The target is a YdhG-like domain-containing protein from Arthrobacter.

Target sequence: MNEPSPAVDTLLERSDHPLRTTIMFLRTSILALPLPLGEHVKWNAPSYTHEGEDRVTFNLRPVDRVQLVLHRGAAVRDDVGTFVFADPSGLLAPITADRGTVGFTDLDDARAKQERFDALLLAWLQA

Starting nanobody, numbered sequentially along the chain: QVQLVETGGGLVQPGGSLRLSCAASGFTFSDYVMGWARQVPGKGLEWVSYIFPSGITVYQDSVKGRFTISRDNAKSTVYLQMNSLKPEDTAVYYCATFRLNYDSRSIFLSWGQGTQVTVSS

This is the structural model for those sequences.
């Protein structure tokens, strides 16, 4: 079981985001994945590390949806030109070869997409 | 109670094939993610493949194109077809199941006893 960060607890307790319940649901889904993950605050949002690198980060700026960014950290990796990711879920909106977003409009939407979200993250974190 | 029983391991030459089976009981099989993990000598436990209730599959990059996970809900059985086997595939392979319980914020995770796969000349 991955451990929640007290800093993220504090960030979310102070948040007035209209979709806080959806954010909390998605946080629980991420922490429940059967892979080692770290949780911390980065870029003023919950961010999740795998093997020491940030890979999944909430974007809390939109108030009409909850967005997550799937990425490989801030630094350009030396294999970026040959990196290929095939999304098994259909949820990922690609930005670049190694960066994309996933969005959820409300809690019902997050519940309906739950299995696909789990599949996406498991595939992403092992890519 | 929950039981996962793996079969199909053995000794095989490089380039050969094996099919692993995992018979499951004690839970509603069709509701659960099924998967295979392996303990490679000198490394930690690593996930190999998952298959979701919807049929979505996920593979570790090193096995894509060589391994195929499948499930038969009527027989409560998950399979791993392993083709083009390499010495680095040598490991104890474990069947696993999990389901996330979002209402209680907990995960259910259970493992089989494991089956040895050895790829060697």
């Amino acid at each position: 079981m991955n451990e929640p960060s007290p800093a993220v607890d504090t960030l979310l307790e102070r948040s007035d985001h209209p979709l806080r319940t959806t954010i909390m649901f998605l946080r629980t889904s991420i922490l429940a994945l059967p892979l080692p993950l770290g949780e911390h605050v980065k870029w003023n949002a919950p961010s999740y590390t795998h093997e020491g690198e940030d890979r999944v980060t909430f974007n809390l700026r939109p108030v009409d949806r909850v967005q997550l960014v799937l990425h490989r950290g801030a630094a350009v990796r030396d294999d970026v030109g040959t990196f290929v990711f095939a999304d098994p879920s259909g949820l990922l909106a690609p930005i670049t070869a190694d960066r994309g977003t996933v969005g959820f409009t409300d809690l019902d939407d997050a519940r309906a997409k739950q299995e696909r979200f789990d599949a996406l993250l498991l595939a992403w974190l092992q890519a | 109670q929950v039981q996962l029983v793996e079969t199909g391991g053995g000794l095989v030459q490089p380039g050969g094939s094996l099919r692993l089976s995992c018979a499951a009981s004690g839970f509603t099989f069709s509701d659960y993610v099924m998967g295979w993990a392996r303990q490679v000598p000198g490394k930690g436990l690593e996930w190999v493949s998952y298959i979701f209730p919807s049929g979505i599959t996920v593979y570790q990059d090193s096995v894509k194109g060589r391994f195929t996970i499948s499930r038969d809900n009527a027989k409560s059985t998950v399979y791993l077809q392993m083709n083009s086997l390499k010495p680095e595939d040598t490991a104890v392979y474990y069947c696993a199941t999990f389901r996330l319980n979002y209402d209680s914020r907990s995960i259910f995770l259970s493992w089989g006893q494991g089956t040895q796969v050895t790829v060697s000349s």

Every structure and binding outcome here is computed, and none has been measured.

The first design is S54Y/L100N. In the binder's CDR2, S54 hydrogen-bonds to target E115 through both backbone and side chain, while L100 in CDR3 packs against target A32. The design ranks lower than the start. Y54 keeps the backbone bond but trades the other for packing, and N100 only grazes the target. Lost hydrophobic contact may contribute.

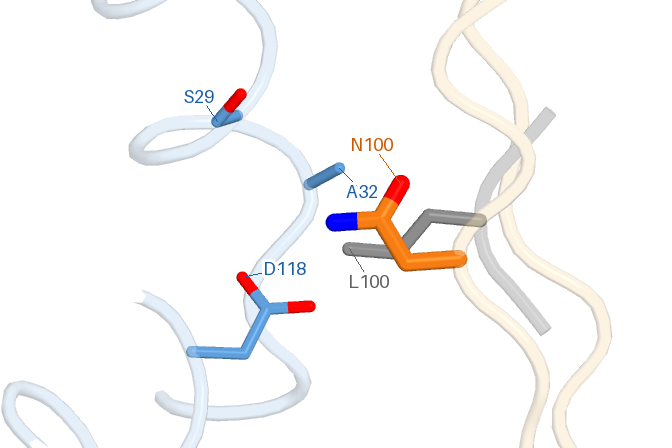
L100N beside target S29, A32 and D118, with the old side chain gray, the new one orange and target residues blue. These views use one predicted model apiece and draw its polar contacts as dashes; the text goes by what most predictions agree on, which may be fewer bonds.

F52M/S54Y pairs the same tyrosine with a change to CDR2's F52, whose ring lies against target E115, D118, A119 and L122. Binding is predicted to be greatly impaired, and the model finds no reliable placement. Since Y54 allowed one before, suspicion falls on flexible methionine as a substitute for the flat ring.

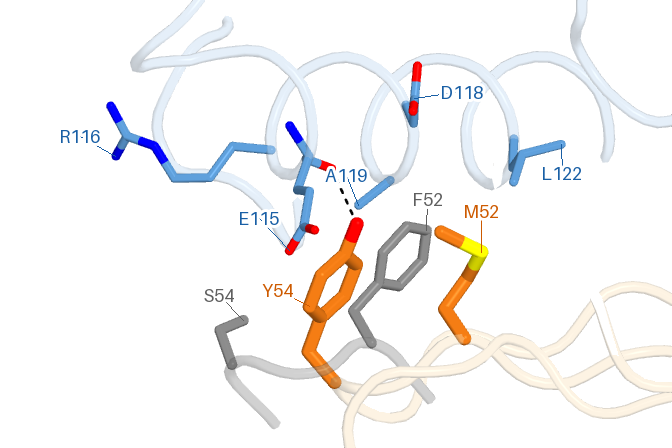
F52M/S54Y with target E115, D118, A119 and L122.

P53N/I56E alters CDR2 at P53, which skims target E115, and I56, which rests on target R116 and A119. This design scores far below the start and has no dependable pose. Removing proline could loosen the loop, and glutamate puts a charge on a packing surface.

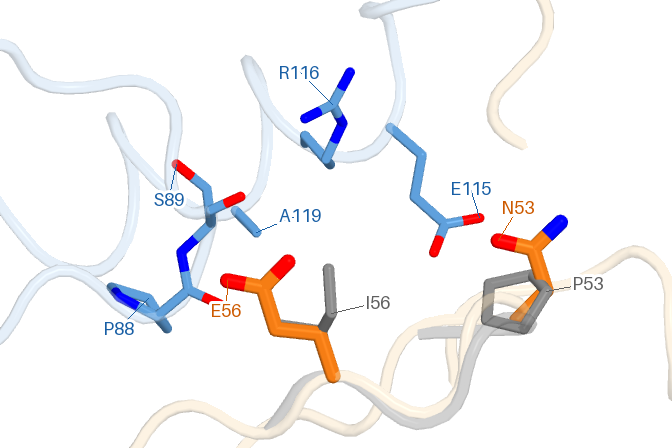
P53N/I56E laid onto the earlier pose, near target P88, E115, R116 and A119.

S54G/R105S removes the hydroxyl that bonds to target E115 and shortens a CDR3 arginine lying against target T28. The ranking is essentially unchanged, so the start remains the running best. G54 retains the backbone bond, and S105 makes only glancing contact with target M1. Neither original side chain appears essential.

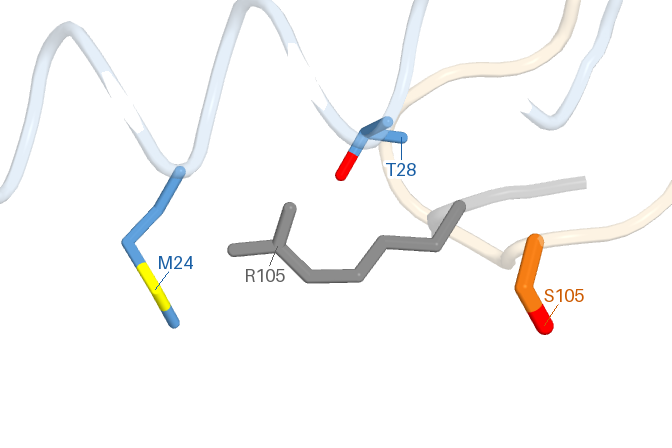
R105S near target M24 and T28.

In S54D/Y102W, the serine bonded to target E115 changes along with CDR3's Y102, which packs on target F25 and Q114 and hydrogen-bonds to D118. By the model, the design is much less likely to bind, and its placement is uncertain. Aspartate could repel E115, while tryptophan adds bulk and lacks tyrosine's hydroxyl.

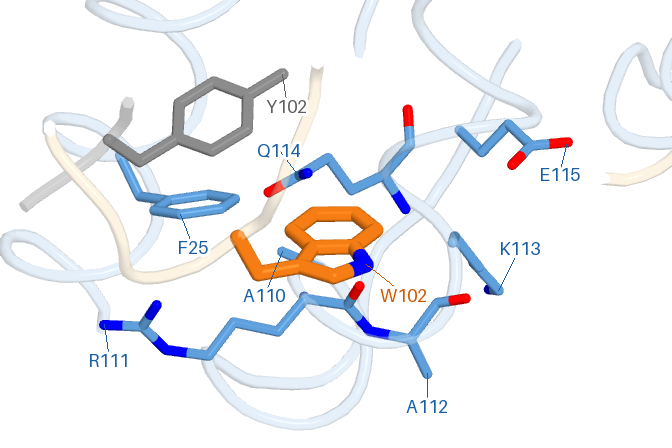
Y102W laid onto the earlier pose, near target F25, R111, Q114 and E115.

L100R/I107L changes CDR3 where L100 touches target A32 and I107 touches target M1 and P34. It ranks far higher and becomes the running best. R100 packs along target S29 and A32, hydrogen-bonds to the S29 backbone and forms a salt bridge with D118, while L107 stays on P34. Arginine probably suits this spot because its long stem still packs while its charged tip reaches polar partners.

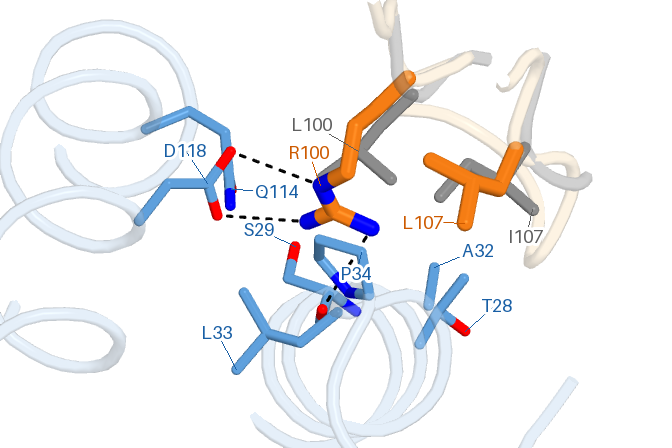
L100R/I107L with target S29, A32, P34 and D118.

Building on that design, I56F/R105N replaces I56, now against target P88 and R116, and R105, now against target M1, P4, T28 and L31. The result scores far below the running best. N105 gains hydrogen bonds to target F25, S29 and Q114, but F56 loses P88 and the binder's D103 loses a salt bridge to target R111. The contacts give no clear cause, though they show that new hydrogen bonds need not bring a gain.

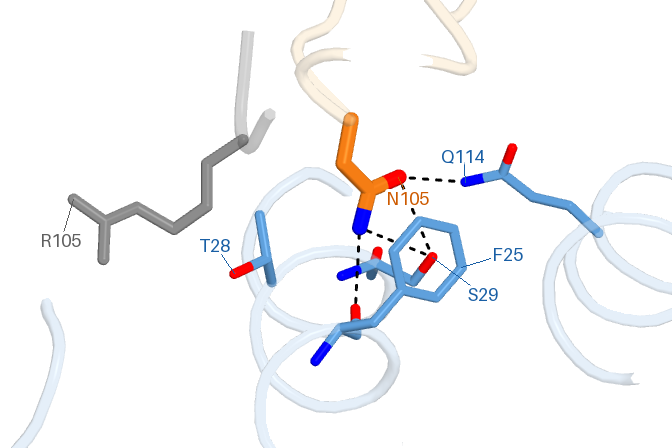
R105N with target F25, T28, S29 and Q114, the old binder laid onto the new pose.

R100L/D103R swaps the CDR3 residues that form salt bridges with target D118 and R111, respectively. It is predicted to impair binding severely. L100 merely packs on target A32 and D118, and R103 finds no lasting partner. Losing both charge pairs is a plausible cause.

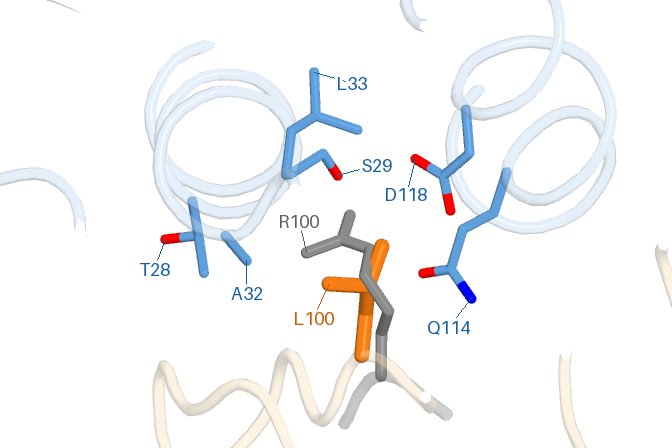
R100L with target S29, A32 and D118.

F52Y/S54V adds a hydroxyl to the ring lying across target E115, D118, A119 and L122, and puts a branched side chain in place of the serine bonded to E115. The design ranks far lower, with no trustworthy pose. The hydroxyl may be hard to bury, or valine may strain the loop.

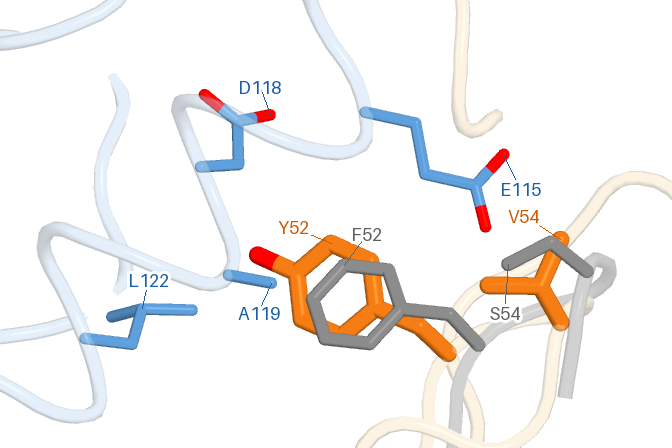
F52Y/S54V with target E115, D118, A119 and L122.

S54P/F98L changes that serine again, together with CDR3's F98, which packs on target P34. The model rates binding as much less likely and cannot settle on a placement. Proline has no backbone NH to donate to target E115, and leucine gives up a ring against P34, so either could be responsible.

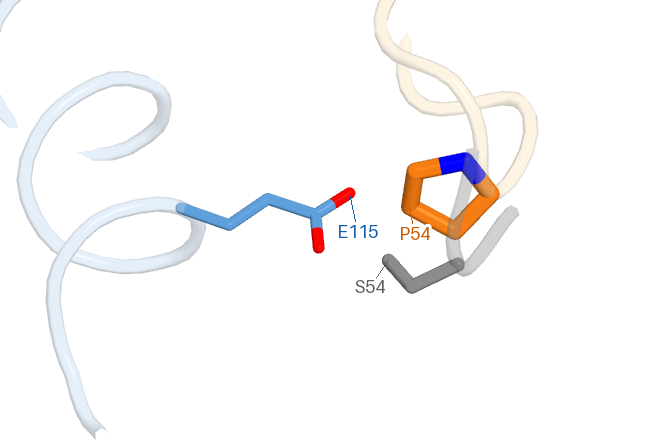
S54P beside target E115.

Y102R/R105G replaces the tyrosine on target F25 and Q114 and strips away the side chain lying on target M1, P4, T28 and L31. This pair is predicted to improve binding and is carried forward as the running best. The backbones of R102 and D103 now hydrogen-bond to target R111, R100 reaches target Q114, and G105 makes only faint contact. Glycine may let CDR3 settle differently, although neither substitution is tested alone.

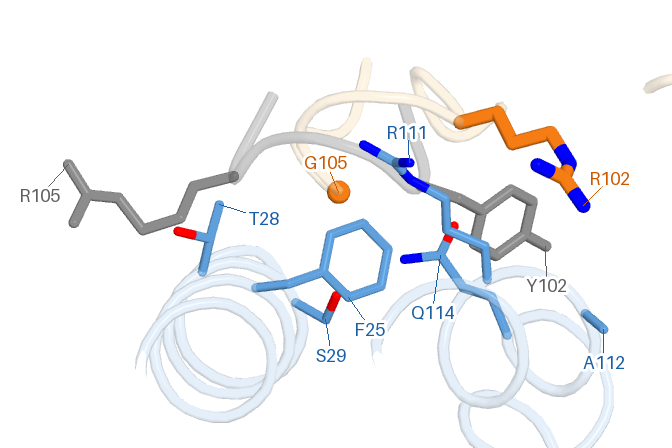
Y102R/R105G with target F25, T28, R111 and Q114, the old binder laid onto the new pose.

V58W/L107F enlarges CDR2's V58, which sits on target A119 and A123, and CDR3's L107, now on target A32. The design falls far below the running best. W58 reaches target Q126 and F107 spreads over A32, L33, P34 and D118, but the binder's framework W47 and its F98 both lose target P34. The larger rings seem to displace existing contacts.

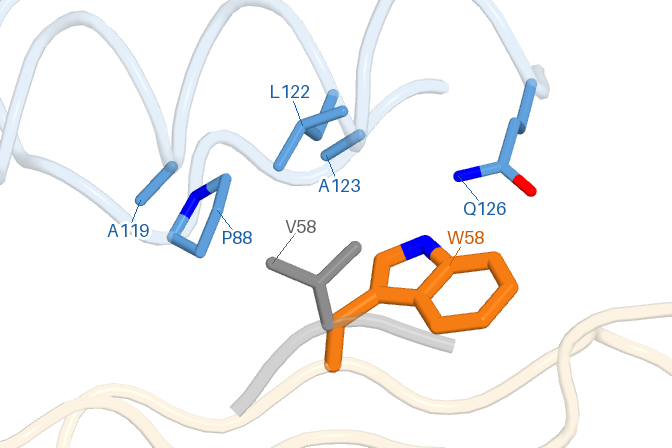
V58W with target A119, L122, A123 and Q126.

R100L/F108S removes the arginine engaging target S29, Q114 and D118, along with a CDR3 phenylalanine that has no steady hold on the target. It ranks lower. L100 packs only on target A32, S108 remains out of contact, and the backbone bonds to target R111 disappear. This again points to the value of R100, though F108 might support the loop from within.

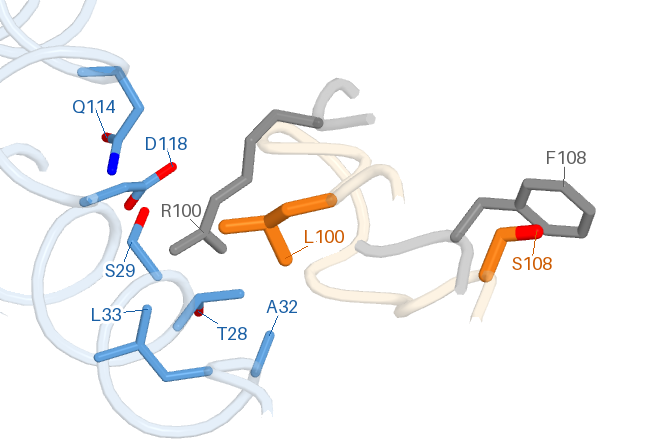
R100L/F108S with target S29, A32, Q114 and D118.

R102Y/D103R changes the two residues whose backbones bond to target R111. By the model, it is less likely to bind than the running best. Y102 loses its bond and just brushes the target. R103 keeps its bond but puts a positive charge near R111, which may be unfavorable.

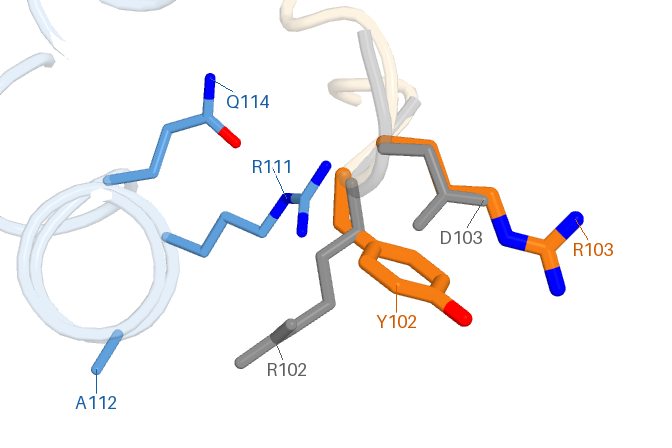
R102Y/D103R with target R111, A112 and Q114.

F52E/D103E puts glutamate in place of the ring on target E115, D118 and A119 and lengthens the aspartate whose backbone bonds to target R111. The design scores far below the running best. E52 sits near the like charge of E115, E103 hardly reaches R111, and the pose shifts, breaking the binder's W47 contact with P34 and its S54 backbone bond to E115. Repulsion from the acidic patch is a likely contributor.

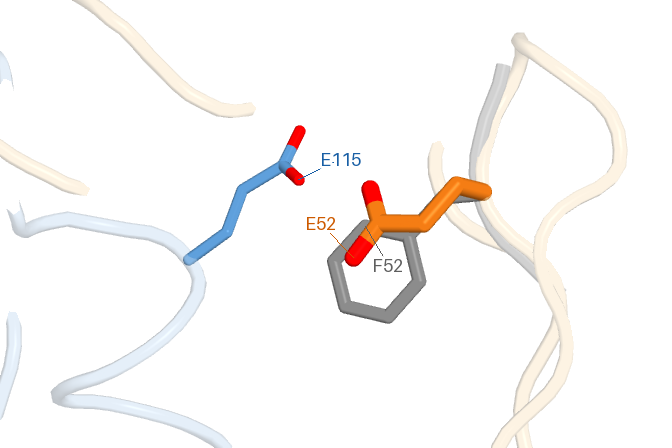
F52E beside target E115, the old binder laid onto the new pose.

R102Y/S104T revisits the residue whose backbone bonds to target R111 and adds a methyl group to CDR3's S104, which grazes target F25 and T28. It ranks about level, and the running best stays. Y102 keeps the backbone bond and packs on R111, while T104 remains peripheral. Position 102 thus seems to accept either residue, which hints that D103R caused the drop in R102Y/D103R.

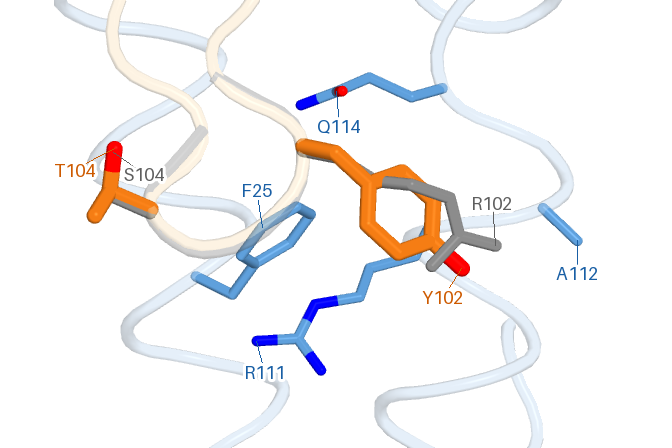
R102Y/S104T with target F25, R111, A112 and Q114.

The best design overall carries L100R/Y102R/R105G/I107L and ranks far higher than the start, with a confidently predicted interface.

Final sequence: QVQLVETGGGLVQPGGSLRLSCAASGFTFSDYVMGWARQVPGKGLEWVSYIFPSGITVYQDSVKGRFTISRDNAKSTVYLQMNSLKPEDTAVYYCATFRRNRDSGSLFLSWGQGTQVTVSS

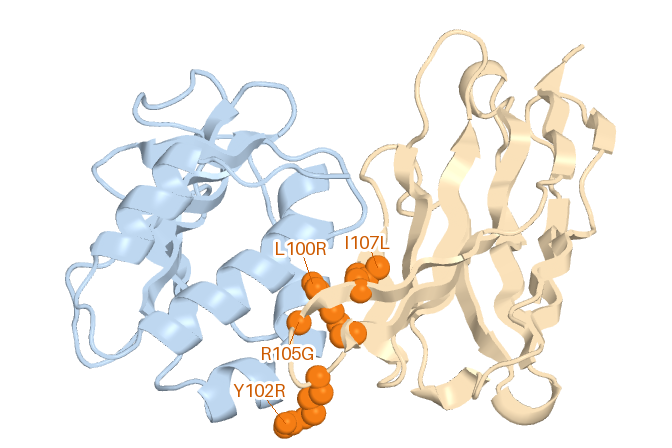
The whole final complex, with the target pale blue, the binder pale orange and side chains that differ from the start as orange spheres.

Against this target, the predictions favor hydrophobic packing supported by well-placed polar contacts. On the helix spanning target E115 to A123, they favor the binder's aromatic Y50 and F52, a modest aliphatic V58, and serine or glycine at 54 with its backbone free to bond to E115. Nearby, the binder's I56 covers target P88, its W47 and F98 hold target P34, and its L107 rests on target A32.

In CDR3, the predictions favor arginine at 100 to link target S29 and D118, and backbone bonds from 102 and 103 to target R111. Position 102 can be arginine or tyrosine, 103 is best left as aspartate, and 105 needs no side chain. Since the substitutions came in pairs, the cautions are inferences: avoid acidic residues facing target E115 and D118, arginine at 103, proline at 54, and large rings at 58 and 107 that may crowd out the contacts with target P34.